Designing a minibinder for a peptidase MA-like protein

The target was a peptidase MA-like domain-containing protein from Thermotogaceae.

Target sequence: MVSGFLRTRLEELVRICDLLGVEPNFDVLIVECETLSEFYQLTGRAYVIGAVYSKGIIVSQPFEVLRSKGVLEDVLLHELLHHIVSLNFDLPDRMQEGLILYLTGAKPQKLSGRHKEYLLWFMREVSYEEIPLVVDRYRRRSDIESR

Starting binder sequence: MKIEFSPEEEKLYDPLRELIKEKGADVHGRVIFLKIRLEYDEEEDEFKLVVEIEEYGLTTEEILN

Every structure and outcome here is a prediction from a modeled interface, not a measurement.

The first mutant carried L12F in the binder's helix, where Leu12 rested against the target's Asp27 and Leu29. The calculation had no real preference between it and the start, which remained the working design. Phe12 kept the Asp27 contact but lost Leu29, so the larger ring apparently found nothing extra to hold.

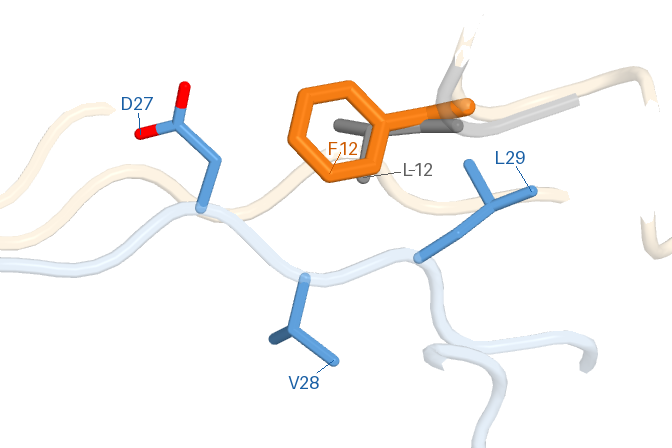
L12F, with the old side chain in gray, the new one in orange, and target residues Asp27, Val28 and Leu29 in blue. Here and below, any dashes link polar atoms that lie close in one sampled model; a bond that most other predictions lack is treated as absent in the text.

R30Y changed the binder's first strand, where Arg30 lay against the target's Glu32, pairing backbones with it and forming a salt bridge. This mutant was neither favored nor disfavored. Tyr30 gave up the salt bridge but preserved the backbone hydrogen bond, suggesting that the charge pair was dispensable in this setting.

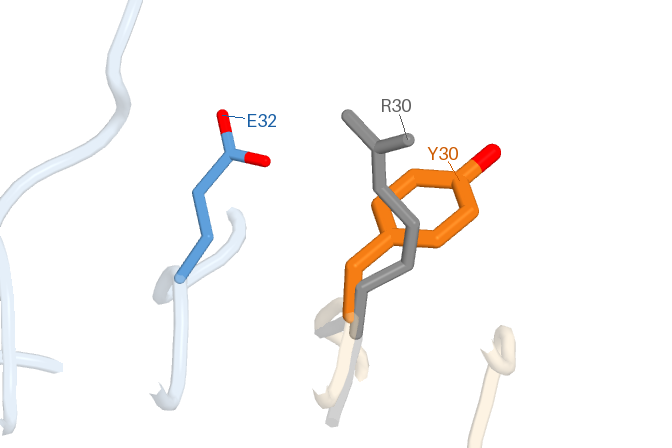
R30Y beside the target's Glu32.

Farther along that strand came L38M. Leu38 touched the target's Pro24 and made a backbone hydrogen bond to Asn25. The calculation rated the mutant about level with the working design. Met38 reproduced both interactions, as might be expected from a nonpolar side chain of similar size.

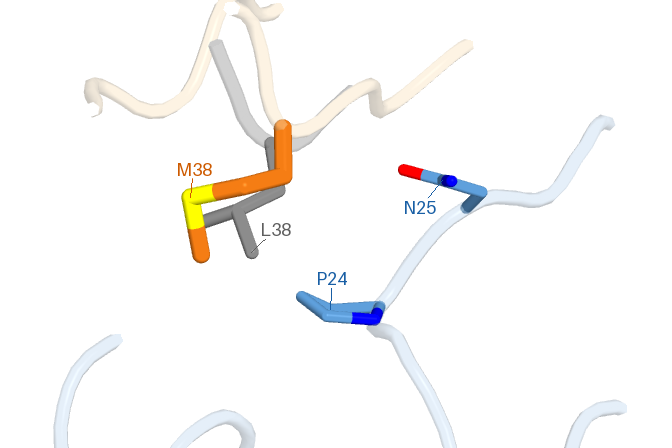
L38M with target residues Pro24 and Asn25.

The next mutant combined K23R and H28N. Lys23, in the helix, leaned on the target's Leu42, while His28, in the first strand, made a backbone hydrogen bond to the target's Glu38. The pair was favored by the calculation and became the working design.

Both old contacts survived. In addition, Arg23 hydrogen-bonded to the backbone of the target's Gln41, the binder's Ala25 settled against that same residue, and Asn28 met the target's Glu34. Arginine's long reach and hydrogen-bond donors suit an exposed backbone carbonyl, which may have helped, but this mutant did not separate the two mutations.

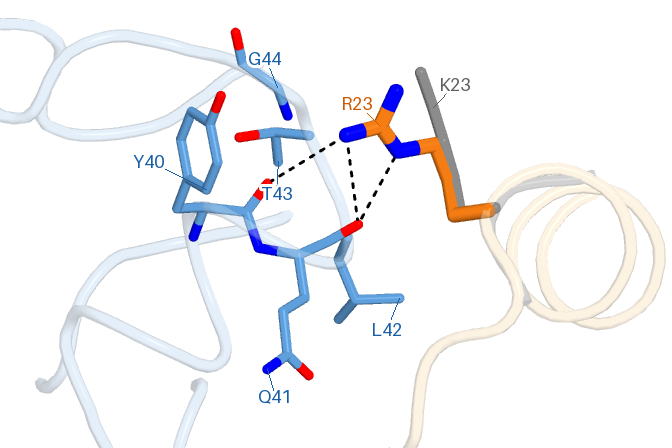
K23R beside the target stretch from Tyr40 to Gly44.

R23Q and K35S were then tried together. Arg23 contacted the target's Gln41 backbone and Leu42, whereas Lys35 only grazed the target's Phe26 and Asp27. The calculation saw little difference, and neither mutation was kept. Gln23 held on to Leu42 but lost the hydrogen bond, Ser35 formed one with Asp27, and the binder's Leu34 reached the target's Leu80. Gains and losses may have canceled, or each may have mattered little.

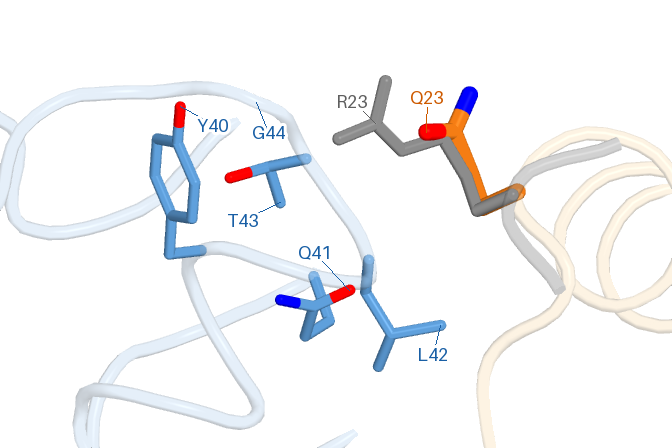
R23Q near target residues Tyr40, Gln41 and Leu42.

R30M replaced the arginine that held the target's Glu32 through a backbone hydrogen bond and a salt bridge. It was strongly disfavored by the calculation, and the binder could no longer be placed reliably on the target. Methionine cannot form a salt bridge, but neither could the tyrosine tolerated earlier, so lost charge alone seemed an incomplete explanation.

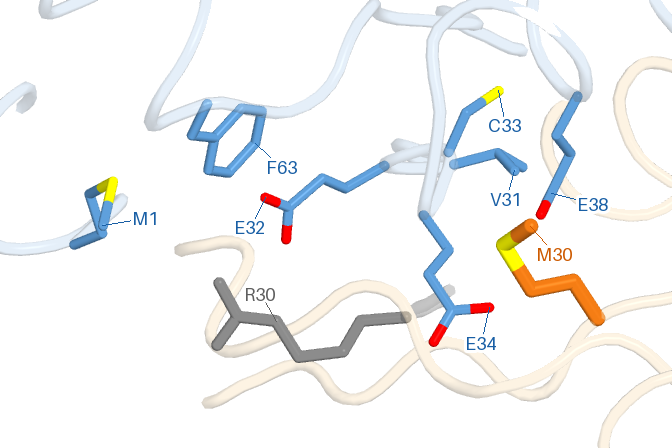
R30M laid onto the earlier design's pose, near target residues Val31, Glu32 and Glu38.

With V31F, an aromatic ring replaced a first-strand valine that sat against the target's Leu29. The calculation disfavored this by a wide margin. The binder adopted a different pose, in which Phe31 paired backbones with the target's Phe26 and lay among that residue, Leu6, Leu10, Val28, Ile30 and Leu80. Binder residues Leu34 and Ile36 had previously covered part of that patch. The ring may have drawn the strand out of register, gaining a hydrophobic niche at the expense of the wider interface.

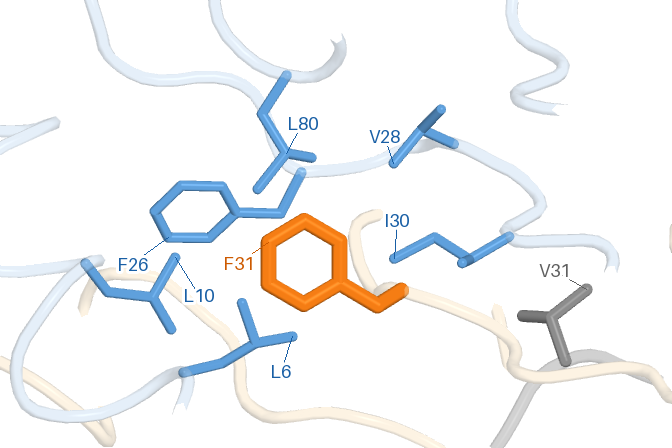
V31F with the old binder laid onto the new pose, among target residues Leu6, Leu10, Phe26, Val28, Ile30 and Leu80.

I36Q put a polar side chain in place of Ile36, which lay against the target's Phe26 and paired with its backbone. This mutant was also heavily disfavored. In its altered pose, Gln36 paired with the backbones of the target's Glu32 and Glu34 and touched Val31, Cys33 and Leu42. Isoleucine suits both a strand and an aromatic neighbor, so it probably helped fix the original alignment.

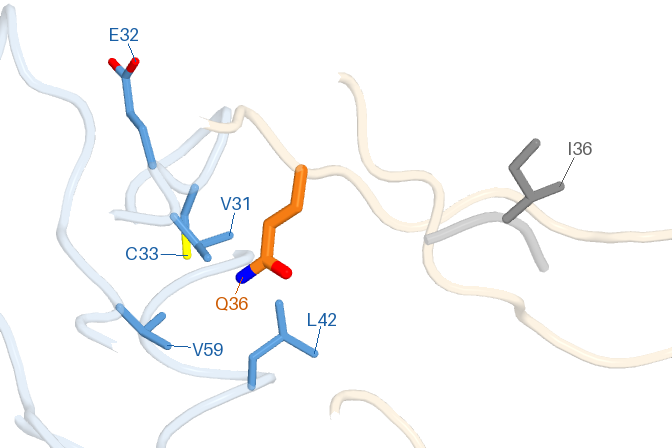
I36Q with the old binder laid onto the new pose, near target residues Val31, Glu32, Cys33 and Leu42.

Another mutant joined G29R with L38I. Gly29 made only faint contact with the target's Glu32, Cys33, Glu34 and Glu38, while Leu38 met the target's Pro24 and Asn25. The calculation strongly disfavored the combination.

Despite the nearby acids, Arg29 formed no salt bridge and simply rested on the target's Val31. Ile38 kept the old contacts and added the target's Glu23. Elsewhere, binder Val27 gained target Glu38 and binder Ile36 gained Pro24, but binder Ala25 and Val27 lost the target's Leu42, and Asn28 lost Glu34. The bulky arginine may have displaced the neighboring loop, though a cost from L38I could not be excluded.

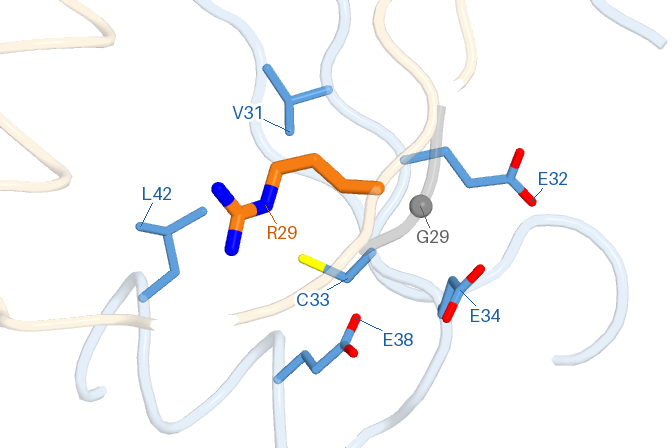
G29R with target residues Val31 through Glu34, Glu38 and Leu42.

In the binder's second strand, V51S altered a valine that just brushed the target's Leu6. The calculation was essentially indifferent, so valine stayed. Ser51 touched Leu6 just as lightly, while binder Asp26 gained a backbone hydrogen bond to target Gln41 and binder Asn28 lost target Glu34. Position 51 seemed too peripheral for its polarity to matter much.

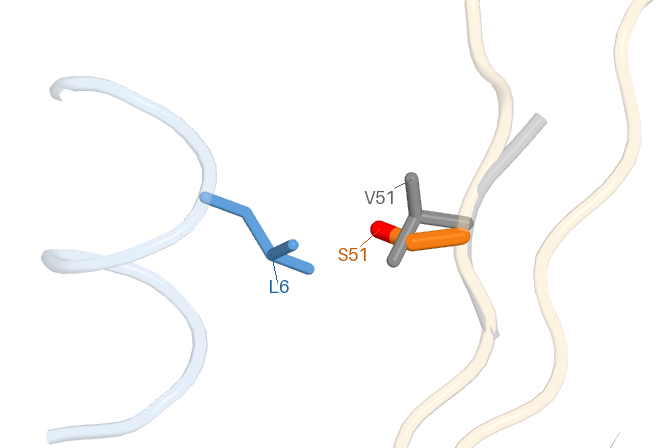
V51S beside the target's Leu6.

L12F was tried again, now in a working design where Leu12 contacted the target's Asp27 and Val28. Once more it came out about even and was not adopted. Phe12 touched only Asp27, and the binder's Asn28 gained a hydrogen bond to the target's Glu38. Extra bulk at position 12 still appeared to offer nothing.

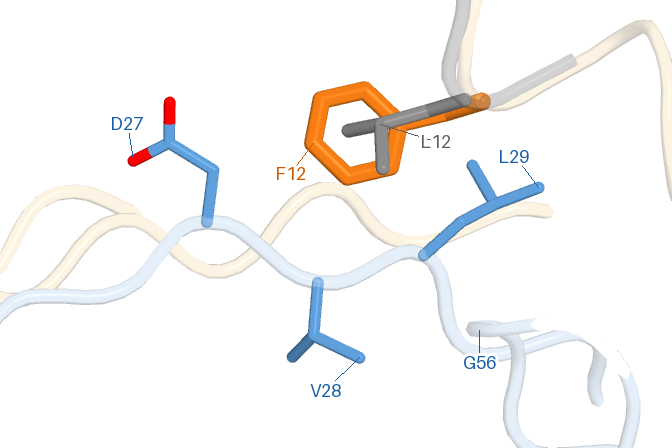
L12F near target residues Asp27, Val28, Leu29 and Gly56.

L12T was next paired with R30Y, changing both the leucine against the target's Asp27 and Val28 and the arginine bonded to its Glu32. Together they were sharply disfavored by the calculation. The pose shifted, leaving Thr12 without a lasting contact and Tyr30 with a backbone hydrogen bond to Asp27. Binder Asn28 and Phe33 also lost target Glu34 and Asp27, respectively. The earlier tolerance of R30Y cast suspicion on the small, polar threonine, but that result predated K23R and H28N, so either mutation could have been responsible.

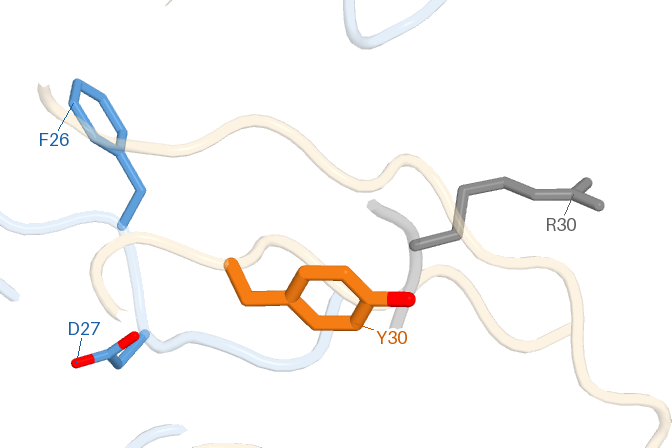
R30Y with the old binder laid onto the new pose, beside target residues Phe26 and Asp27.

R30F placed a nonpolar ring where arginine made its salt bridge and backbone bond with the target's Glu32. The calculation strongly disfavored it and produced no trustworthy placement of the binder. Taken with R30M, this suggested that a purely nonpolar side chain suited this acidic neighborhood poorly. Tyrosine's earlier tolerance might have reflected its hydroxyl group or the different surrounding sequence.

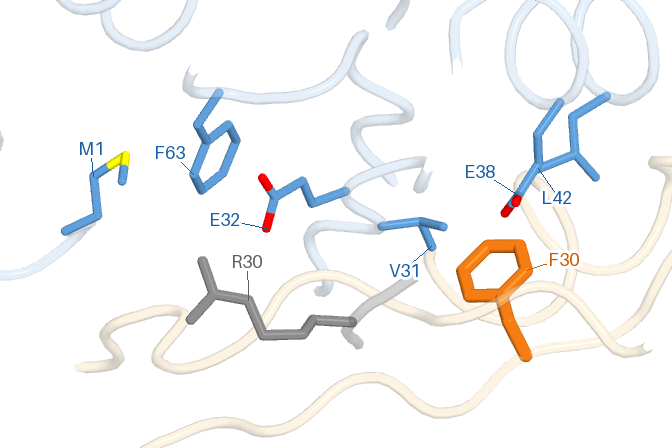
R30F laid onto the earlier design's pose, near target residues Val31, Glu32, Glu38 and Phe63.

L34R and I36V arrived together in the first strand. Leu34 touched the target's Leu6 and Val28 and paired with the Val28 backbone, while Ile36 met the target's Phe26 through both side chain and backbone. This mutant was disfavored by a large margin, and no dependable pose emerged. Pushing a charge into a hydrophobic patch was the likelier cause, although shortening Ile36 may have contributed.

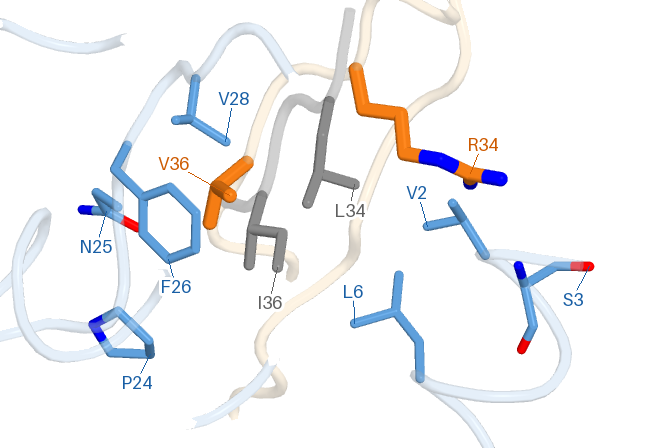
L34R and I36V laid onto the earlier design's pose, near target residues Leu6, Phe26 and Val28.

Back in the helix, I20F enlarged a residue that only skimmed the target's Leu42. The calculation disfavored the change. Phe20 did make fuller contact with Leu42, binder Val27 reached target Glu38, and binder Asn28 paired backbones with target Glu34. However, binder Pro15 lost target Lys55. The ring may have nudged the helix, but the contacts, mostly gains, did not readily explain the result.

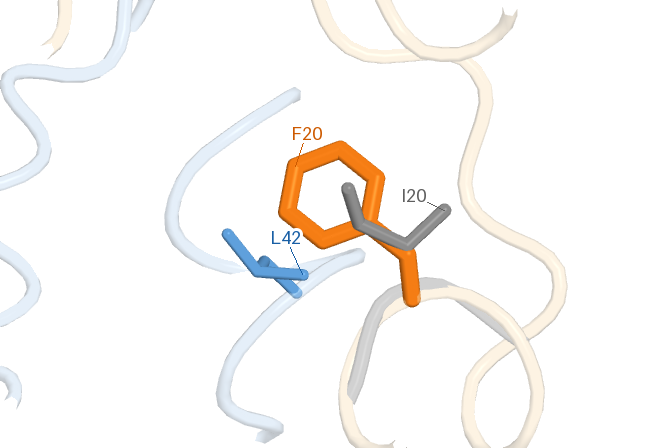
I20F beside the target's Leu42.

F33W expanded the first-strand ring that lay across the target's Asp27 and Leu29. The mutant was neither favored nor disfavored, and phenylalanine was retained. Trp33 kept both contacts and added a hydrogen bond to Asp27, while binder Leu34 gained target Leu80 and binder Arg37 lost target Asn25. Hydrogen bonds near a surface compete with water, which may be why this one brought no clear benefit.

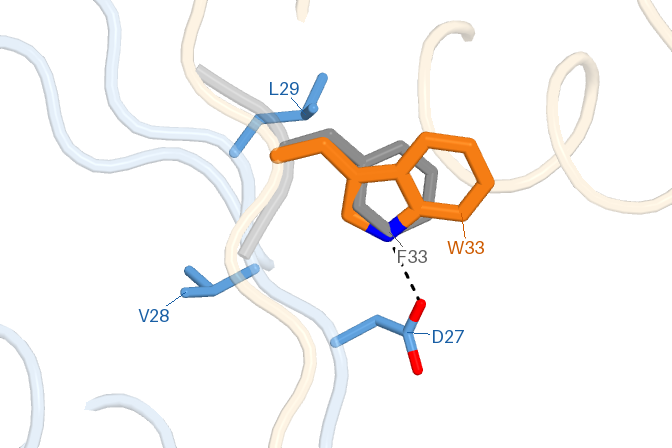
F33W with target residues Asp27, Val28 and Leu29.

Y13L swapped a helix tyrosine, which rested on the target's Leu29, for a smaller aliphatic residue. The calculation favored it, and it joined the working design. Leu13 made only glancing contact with Leu29, and binder residues Asn28, Ile32 and Phe33 lost target Glu34, Val2 and Asp27, respectively. These losses did not account for the gain. Leucine's greater tendency to form helices was one possible reason.

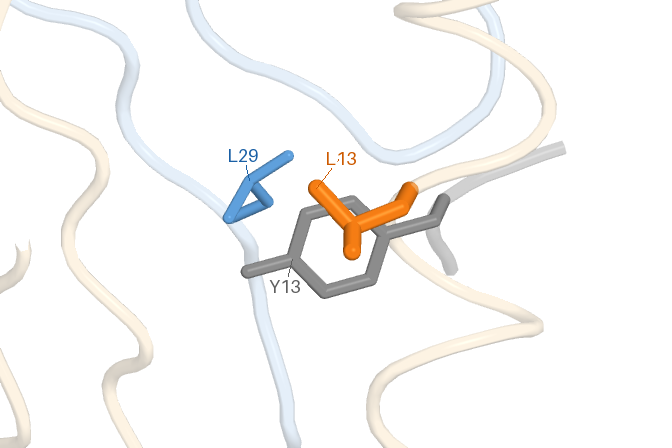
Y13L beside the target's Leu29.

G29V added a short, branched side chain where glycine had only slight contact with the target's Glu32, Glu34 and Glu38. This mutant was favored by the calculation and carried forward. Val29 nestled against the target's Val31, Glu32 and Cys33. Binder Arg23 gained a hydrogen bond to the backbone of target Tyr40, and binder Val27 reached target Glu38 and Gln41, although binder Leu34 lost target Leu6. Valine suits a strand much better than glycine, and it probably filled the available space without the crowding suspected for arginine.

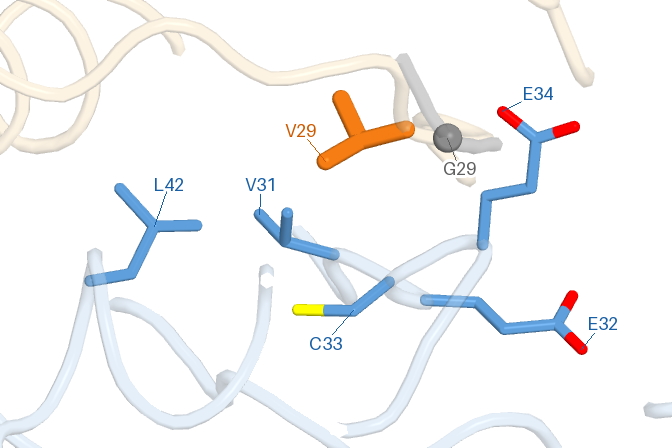
G29V with target residues Val31 through Glu34 and Leu42.

The best design overall carried Y13L, K23R, H28N and G29V. It was strongly favored over the start, and its interface was predicted with confidence.

Final binder sequence: MKIEFSPEEEKLLDPLRELIKERGADVNVRVIFLKIRLEYDEEEDEFKLVVEIEEYGLTTEEILN

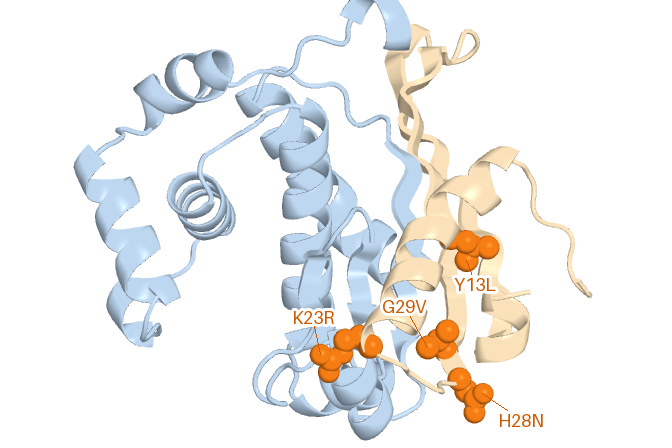
The whole final complex, with the target in pale blue, the binder in pale orange and the side chains that differ from the start as orange spheres.

Against this target, the predictions favored a binder strand running from position 28 to 38, with the backbones of Asn28, Arg30, Ile32, Leu34 and Ile36 paired to the target's Glu34, Glu32, Ile30, Val28 and Phe26. Hydrophobic side chains at binder positions 32, 34 and 36 covered the nonpolar surface alongside, while Arg30 and Arg37 formed salt bridges with the target's Glu32 and Asp27. Compact valines were preferred at binder positions 29 and 31.

The binder's helix and loop completed the interface, with Leu16 on the target's Leu29 and Val31, and Leu19, Ala25 and Val27 around its Leu42. The predictions favored leucine at binder position 13 and, as a pair, the hydrogen-bonding residues Arg23 and Asn28. They argued against phenylalanine at 20 or 31, methionine or phenylalanine at 30, and glutamine at 36. Arginine at 29 or 34 and threonine at 12 also looked risky, though each was tried only alongside another mutation. The favored designs all preserved the strand's register, and extra contacts alone were no guarantee of better predicted binding.